# Reading a minibinder's interface with a bacterial kinase

The starting design is an 83-residue minibinder with four helices, set against a bacterial kinase.

Target: MLYRFAHKTGSYGVSVIEEDDNQVLVQIEQVIKHPKQGDLHHPNETKNVFFHERKALSQFEKRYTSKSKLRTFNVEELDYIQSLQIAITNLENKLKEENTEHANCSLANLAQLKKDYSIQYKQNFE

Starting design: QTFKELFYEYLKMEKKAKENKGDYSKSFVKEREKLIKEAKKKFKKEYPKGFEEFYEEIKKEVSPEEFEKIRGGIFRFYYDVFN

This is the structural model for those sequences.
Amino acid sequence: MLYRFAHKTGSYGVSVIEEDDNQVLVQIEQVIKHPKQGDLHHPNETKNVFFHERKALSQFEKRYTSKSKLRTFNVEELDYIQSLQIAITNLENKLKEENTEHANCSLANLAQLKKDYSIQYKQNFE
Amino acid sequence: QTFKELFYEYLKMEKKAKENKGDYSKSFVKEREKLIKEAKKKFKKEYPKGFEEFYEEIKKEVSPEEFEKIRGGIFRFYYDVFN
Repeated sequence: MLYRFAHKTGSYGVSVIEEDDNQVLVQIEQVIKHPKQGDLHHPNETKNVFFHERKALSQFEKRYTSKSKLRTFNVEELDYIQSLQIAITNLENKLKEENTEHANCSLANLAQLKKDYSIQYKQNFE
Repeated sequence: QTFKELFYEYLKMEKKAKENKGDYSKSFVKEREKLIKEAKKKFKKEYPKGFEEFYEEIKKEVSPEEFEKIRGGIFRFYYDVFN
């Protein structure tokens, strides 16, 4: 059974591995929304040059979270790799429509991340 | 242990997890959380100019080829440390 889990501007489908008192251990099963690029603490800024790369959480990665952060899974269940490809494409399409300096920096980051994902998952994301 | 040494320990833990298809034990996940908490205590003193200072230090001390392999981990470590 999957839940929807938000993490640092990304959104994921997760399974529950273990439950303790106020914590749950979740495993990442798919990407719903790819993280936004840039410094999380200075959103929409490009000043001061240092623009952060932000990868999606990896397949099968595990994290503790609170039970209250798990939401109803309300999207199509997809294989992780397919979900990541779709999430990247959706973000790229949104950024191309924005055509701001922040969006263009974000597109450059995503191009580099696709190379990194291709290495990590041994298939072409470019 | 310095912030940078803890970062390299973090990378080793992440590599091991990836080799095991992300099959983390509960104790492994808790050990990683402990490492991240220790790193948070050290950052401000060791890198008073902030994250970019740490990033540039790593970039200078490793080969360009190695940097491309670990670059993503630098950002992941930072965001795990500073939530």

The binder's second helix lies against target L25, K62 and Y64, and its third touches target F50. Its fourth runs along target H52, E53 and R54, forming salt bridges with E53, E61, R63 and D116.

All structures and binding effects here are computed, not measured, and may be mistaken. Each trial edits the binder and is compared with the template, the best design so far.

## Y79P/D80R/F82V

Is predicted binding tighter, looser or the same with Y79P/D80R/F82V? Far looser.

No reliable pose emerges. Proline removes a ring that packed against target K8, L40, H52 and R54, and may distort helix 4. D80R puts a positive charge beside its former partner, target R63. Binder F82 only grazed the target.

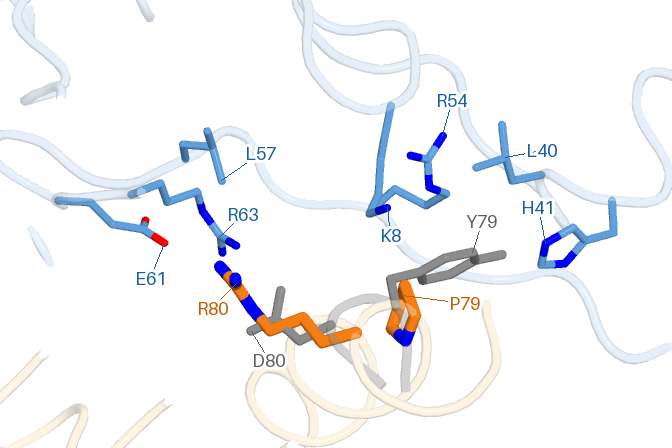
Y79P and D80R overlaid on the earlier pose near target K8, R54 and R63, with old side chains gray, new ones orange and target residues blue. These views use one predicted model apiece and draw its polar contacts as dashes; only those that persist from model to model count as bonds in the text.

## Y55H/R71Y/Y79F

Does Y55H/R71Y/Y79F enhance predicted binding? No, it is greatly diminished.

The model cannot place this variant confidently. Tyrosine cannot replace binder R71's salt bridges to target E53 and D116, Y79F removes a hydrogen-bonding hydroxyl, and Y55H shrinks a ring touching target F50. Any could contribute.

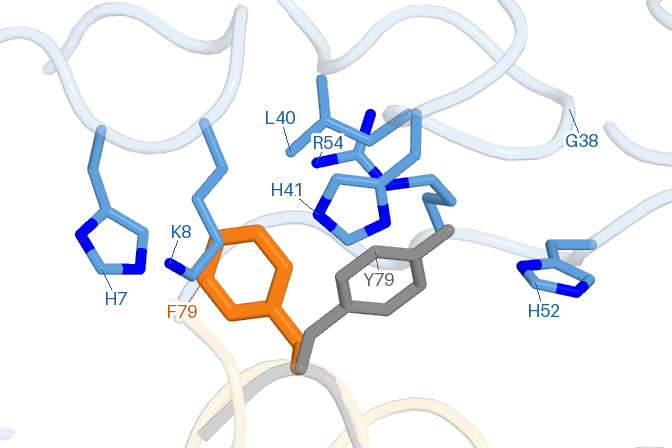
Y79F overlaid on the earlier pose near target L40, H52 and R54.

## K18I

Is the binder expected to bind better with K18I? Yes, far better.

The helix 1 lysine sat near target K55, a like charge, whereas isoleucine packs against target Q120. Relieved repulsion and new packing plausibly outweigh binder K26's lost salt bridge to target D20. K18I joins the template.

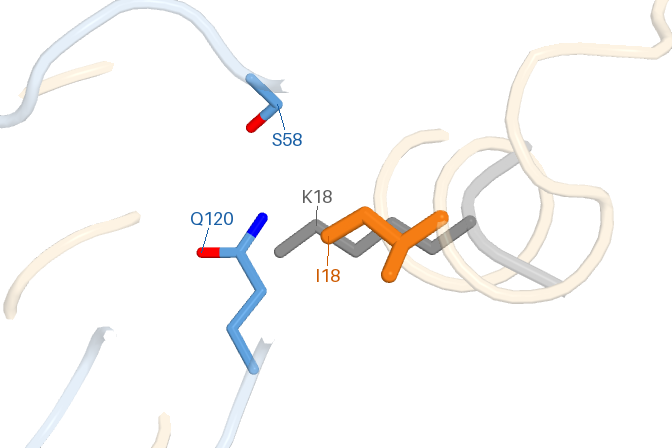
K18I with target S58 and Q120.

## K30E/R32L/N83L

How does K30E/R32L/N83L compare with the template in predicted affinity? It falls short.

Binder E30 adds a hydrogen bond to target Y64, and L83 packs against target K8, L40 and H41. However, R32L gives up a salt bridge to target E61 and a hydrogen bond to K62's backbone, which may outweigh those gains.

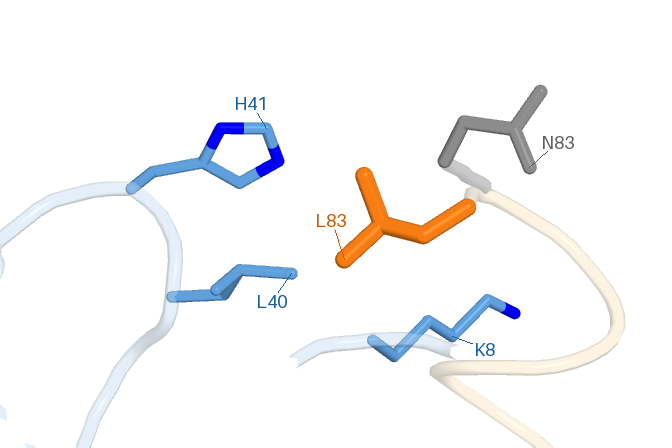
N83L with target K8, L40 and H41.

## F75N

Is modelled binding tighter, looser or unchanged with F75N? Much looser.

The helix 4 phenylalanine covered target F50, H52 and E53, while the smaller, polar asparagine touches only E53. Binder Y79 also loses hydrogen bonds to target L40 and H52. In this template, nothing seems to compensate enough.

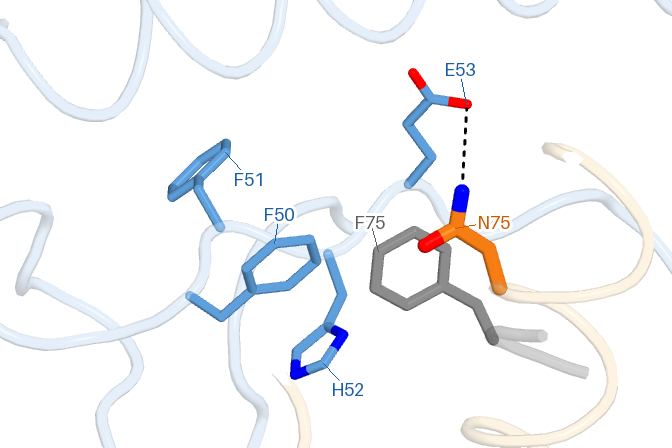
F75N with target F50, H52 and E53.

## Y24N/R71K/R76L

Is predicted binding enhanced by Y24N/R71K/R76L? No, it drops sharply.

There is no dependable pose. Y24N removes a loop ring resting on target K62, and R76L removes the charge paired with target E61. R71K stays positive, but its shorter side chain may bridge target E53 and D116 less well.

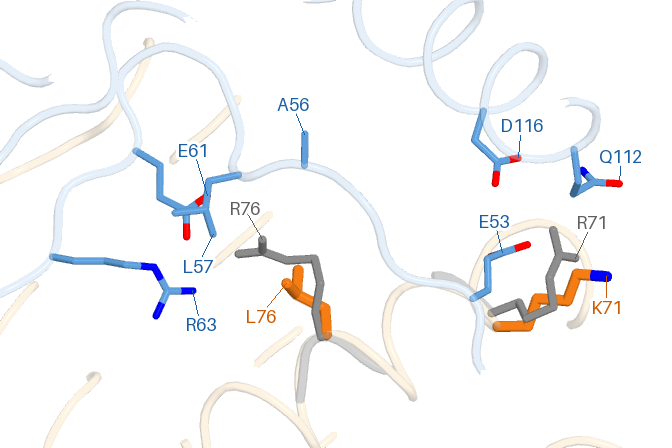
R76L and R71K overlaid on the earlier pose near target E53, E61 and D116.

## I36V/P48E/F75N

Should the binder bind better with I36V/P48E/F75N? Yes, the prediction is better.

Binder N75 now hydrogen-bonds to target E53's backbone, Y78 gains packing on target F50, and Y79 bonds to target H7 while leaving L40. Positions 36 and 48, in helix 2, make no steady target contact. Since F75N alone fared badly, they may help indirectly by adjusting the fold. All three edits are carried forward.

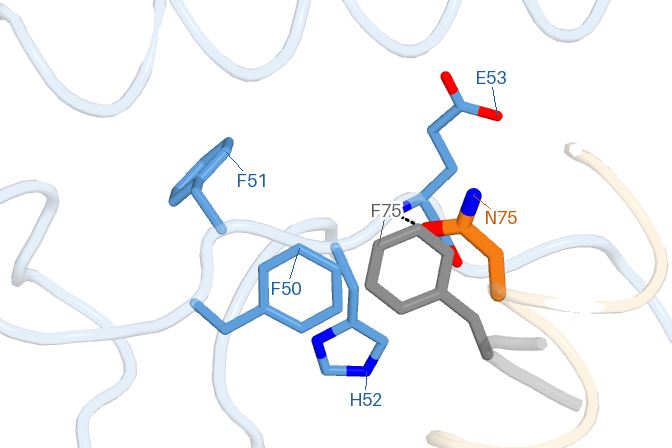
F75N with target F50, H52 and E53.

## Y78K

Where does Y78K stand against the template in predicted affinity? Far below it.

The helix 4 tyrosine packed against target F50 and H52, and with lysine no confident placement is found. A flexible, charged chain probably suits this aromatic patch poorly.

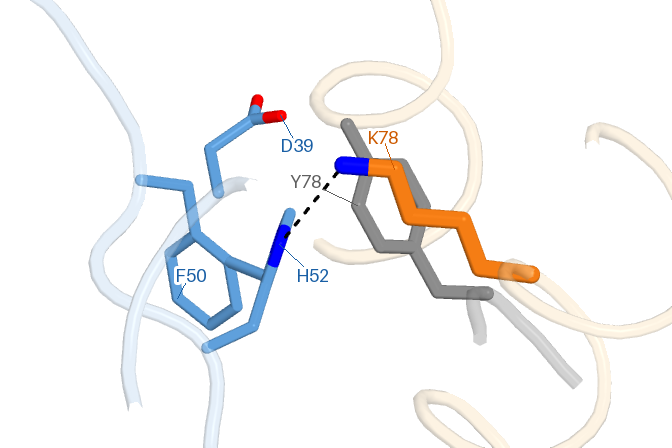
Y78K with target D39, F50 and H52.

## R71L

Is predicted binding tighter, looser or the same with R71L? Far looser.

Arginine paired with target E53 and D116 and lay against Q112. Leucine offers no charge, and the pose becomes uncertain. This lone edit suggests that the acidic pair needs a positive partner.

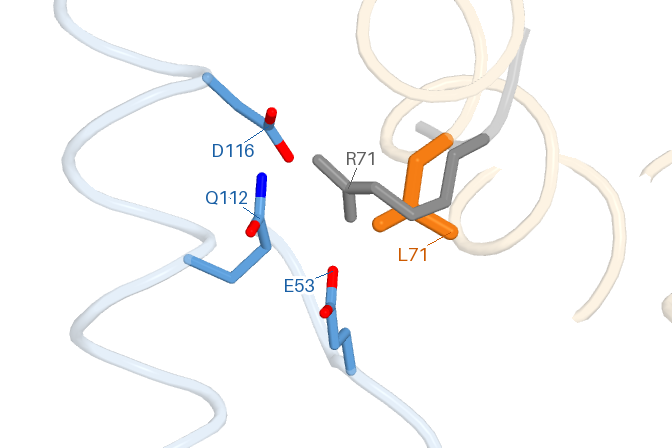
R71L with target E53, Q112 and D116.

## G22N

Does G22N enhance modelled binding? No, it is greatly diminished.

The loop glycine hydrogen-bonded through its backbone to target K62, and the variant has no reliable pose. A side chain here may crowd the target or disfavor the loop's shape.

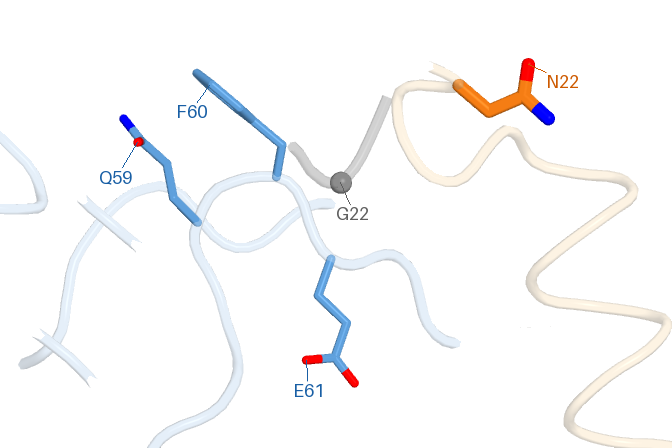
G22N overlaid on the earlier pose near target Q59, F60 and E61.

## V29I/F51K/E52Q

Is the binder predicted to bind better with V29I/F51K/E52Q? No, far worse.

The model settles on no convincing arrangement. V29I adds bulk against target K62 and Y64, while F51K and E52Q alter two helix 3 residues touching target F50. Losing the ring is a plausible cause, but it is not isolated.

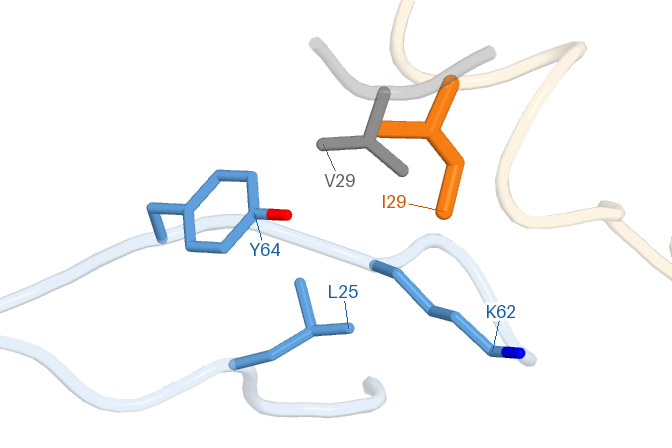
V29I with target L25, K62 and Y64.

## K21G/N75K/D80Y

How does K21G/N75K/D80Y compare with the template in expected affinity? It falls far short.

Its placement is uncertain. N75K replaces the amide bonded to target E53's backbone, and D80Y removes the charge paired with target R63. Binder K21 only brushed the target, though glycine could loosen its loop.

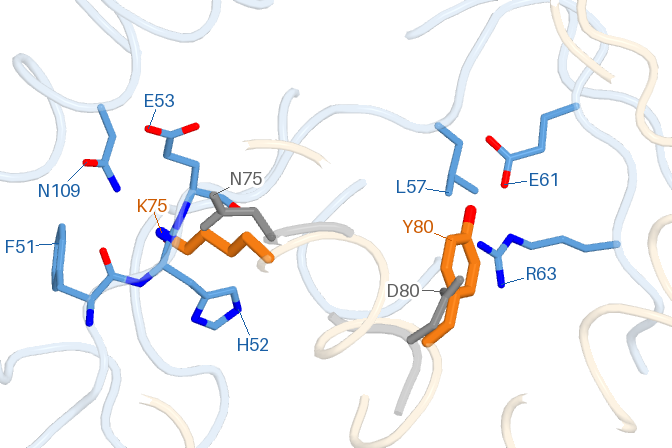
N75K and D80Y overlaid on the earlier pose near target E53 and R63.

## G22S/Y79E/N83F

Is computed binding tighter, looser or unchanged with G22S/Y79E/N83F? Much looser.

Binder S22 touches target F60 but loses the K62 bond. E79 forms a salt bridge with target R54 but leaves H7. F83 offers only packing where the terminal asparagine hydrogen-bonded to target D39, L40, H52 and R54. Binder R71 also loses its bridge to target D116. These polar losses probably outweigh the gains.

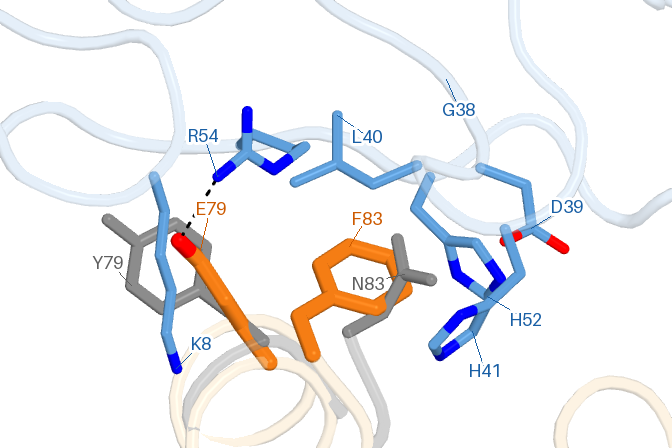
N83F and Y79E with target D39, L40, H52 and R54.

## R76G

Is predicted binding enhanced by R76G? No, it falls steeply.

Although near the like charge of target R63, arginine paired with E61 and bonded to A56's backbone. Glycine makes no steady contact, and binder Y79 and N83 lose some of theirs. Glycine may also weaken helix 4.

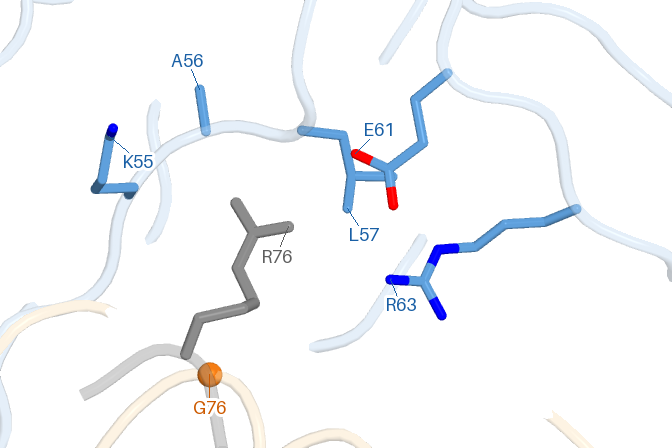
R76G with target A56, E61 and R63.

## D23E/R76H/Y79S

Is better binding expected with D23E/R76H/Y79S? No, worse.

Binder H76 packs against target K55 but loses the A56 and E61 links. S79 keeps only its backbone bond to target K8, and D23E gives up a marginal contact. The two shorter helix 4 side chains probably cannot reach their old partners.

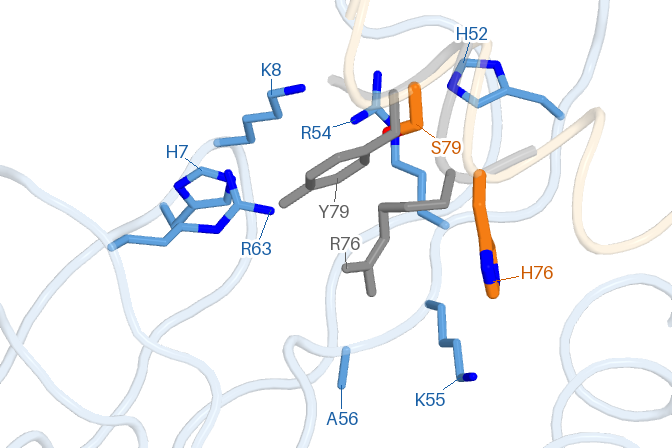
Y79S and R76H with target H7, K8, A56 and R63.

## G22S/N75Y/Y79D

Where does G22S/N75Y/Y79D stand against the template in predicted affinity? Below it.

Binder Y75 restores aromatic packing on target F50, H52 and E53, and D79 pairs with target R54. Yet the bonds to target H7, K62 and E53's backbone disappear, as do binder N83's bonds to target R54. The exchange appears unfavorable overall.

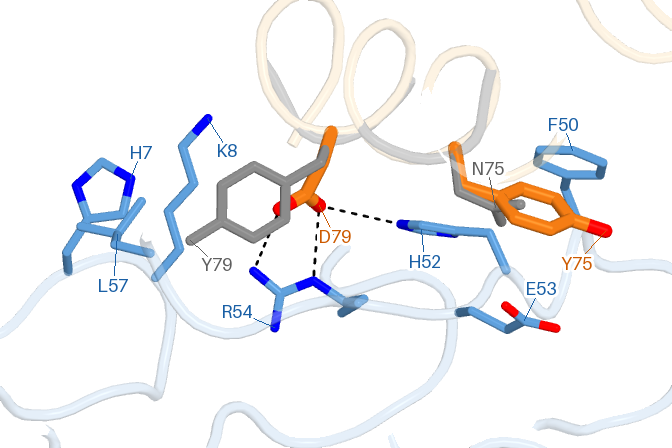
Y79D and N75Y with target F50, H52, E53 and R54.

## K30Y/R32K/Y79Q

Is predicted binding tighter, looser or the same with K30Y/R32K/Y79Q? Far looser.

Binder Y30 loses contact with target Y64, and K32 only skims target E61 where arginine formed a salt bridge. Q79 bonds to target K55's backbone but leaves H7. Losses on both helices may add up.

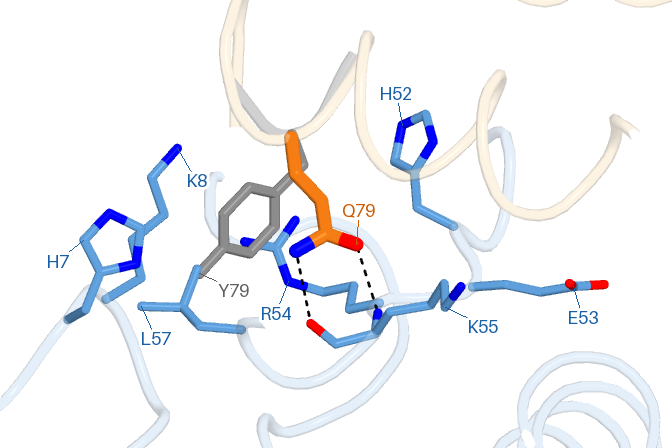
Y79Q with target H7, R54 and K55.

## What this target wants

The best design is K18I/I36V/P48E/F75N, predicted to bind far better than the start, with a confidently modelled interface.

Final design: QTFKELFYEYLKMEKKAIENKGDYSKSFVKEREKLVKEAKKKFKKEYEKGFEEFYEEIKKEVSPEEFEKIRGGINRFYYDVFN

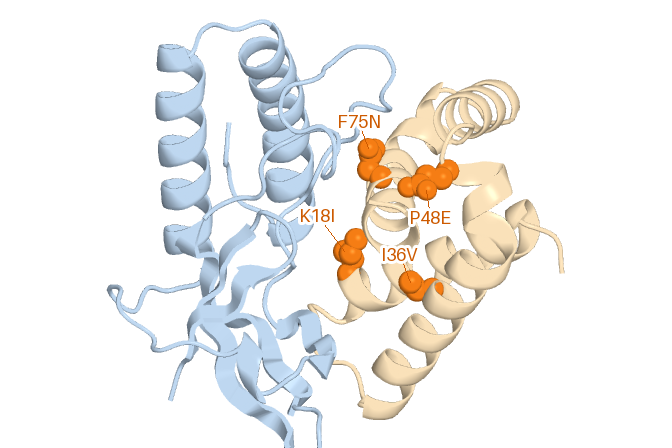
The final complex, with the target pale blue, the binder pale orange and side chains that differ from the start as orange spheres.

The predictions favor a binder anchored by helix 4: R71 between target E53 and D116, R76 reaching target E61 and A56, and aromatic Y78 on target F50 and H52. Elsewhere, they favor nonpolar I18 near target K55 and Q120, and glycine at 22 against target K62. N75 is favored only alongside V36 and E48.

Evidence from combined edits is less direct, but supports keeping binder Y79 by target H7, K8 and R54, acidic D80 opposite target R63, and hydrogen-bonding N83. It also supports binder R32 by target E61, and the packing of binder Y24, V29 and F51.

The predictions argue against lysine at binder positions 18 or 78, removing the helix 4 arginines, and adding a side chain at 22. They also caution against trading several established hydrogen bonds for a new salt bridge or patch of packing.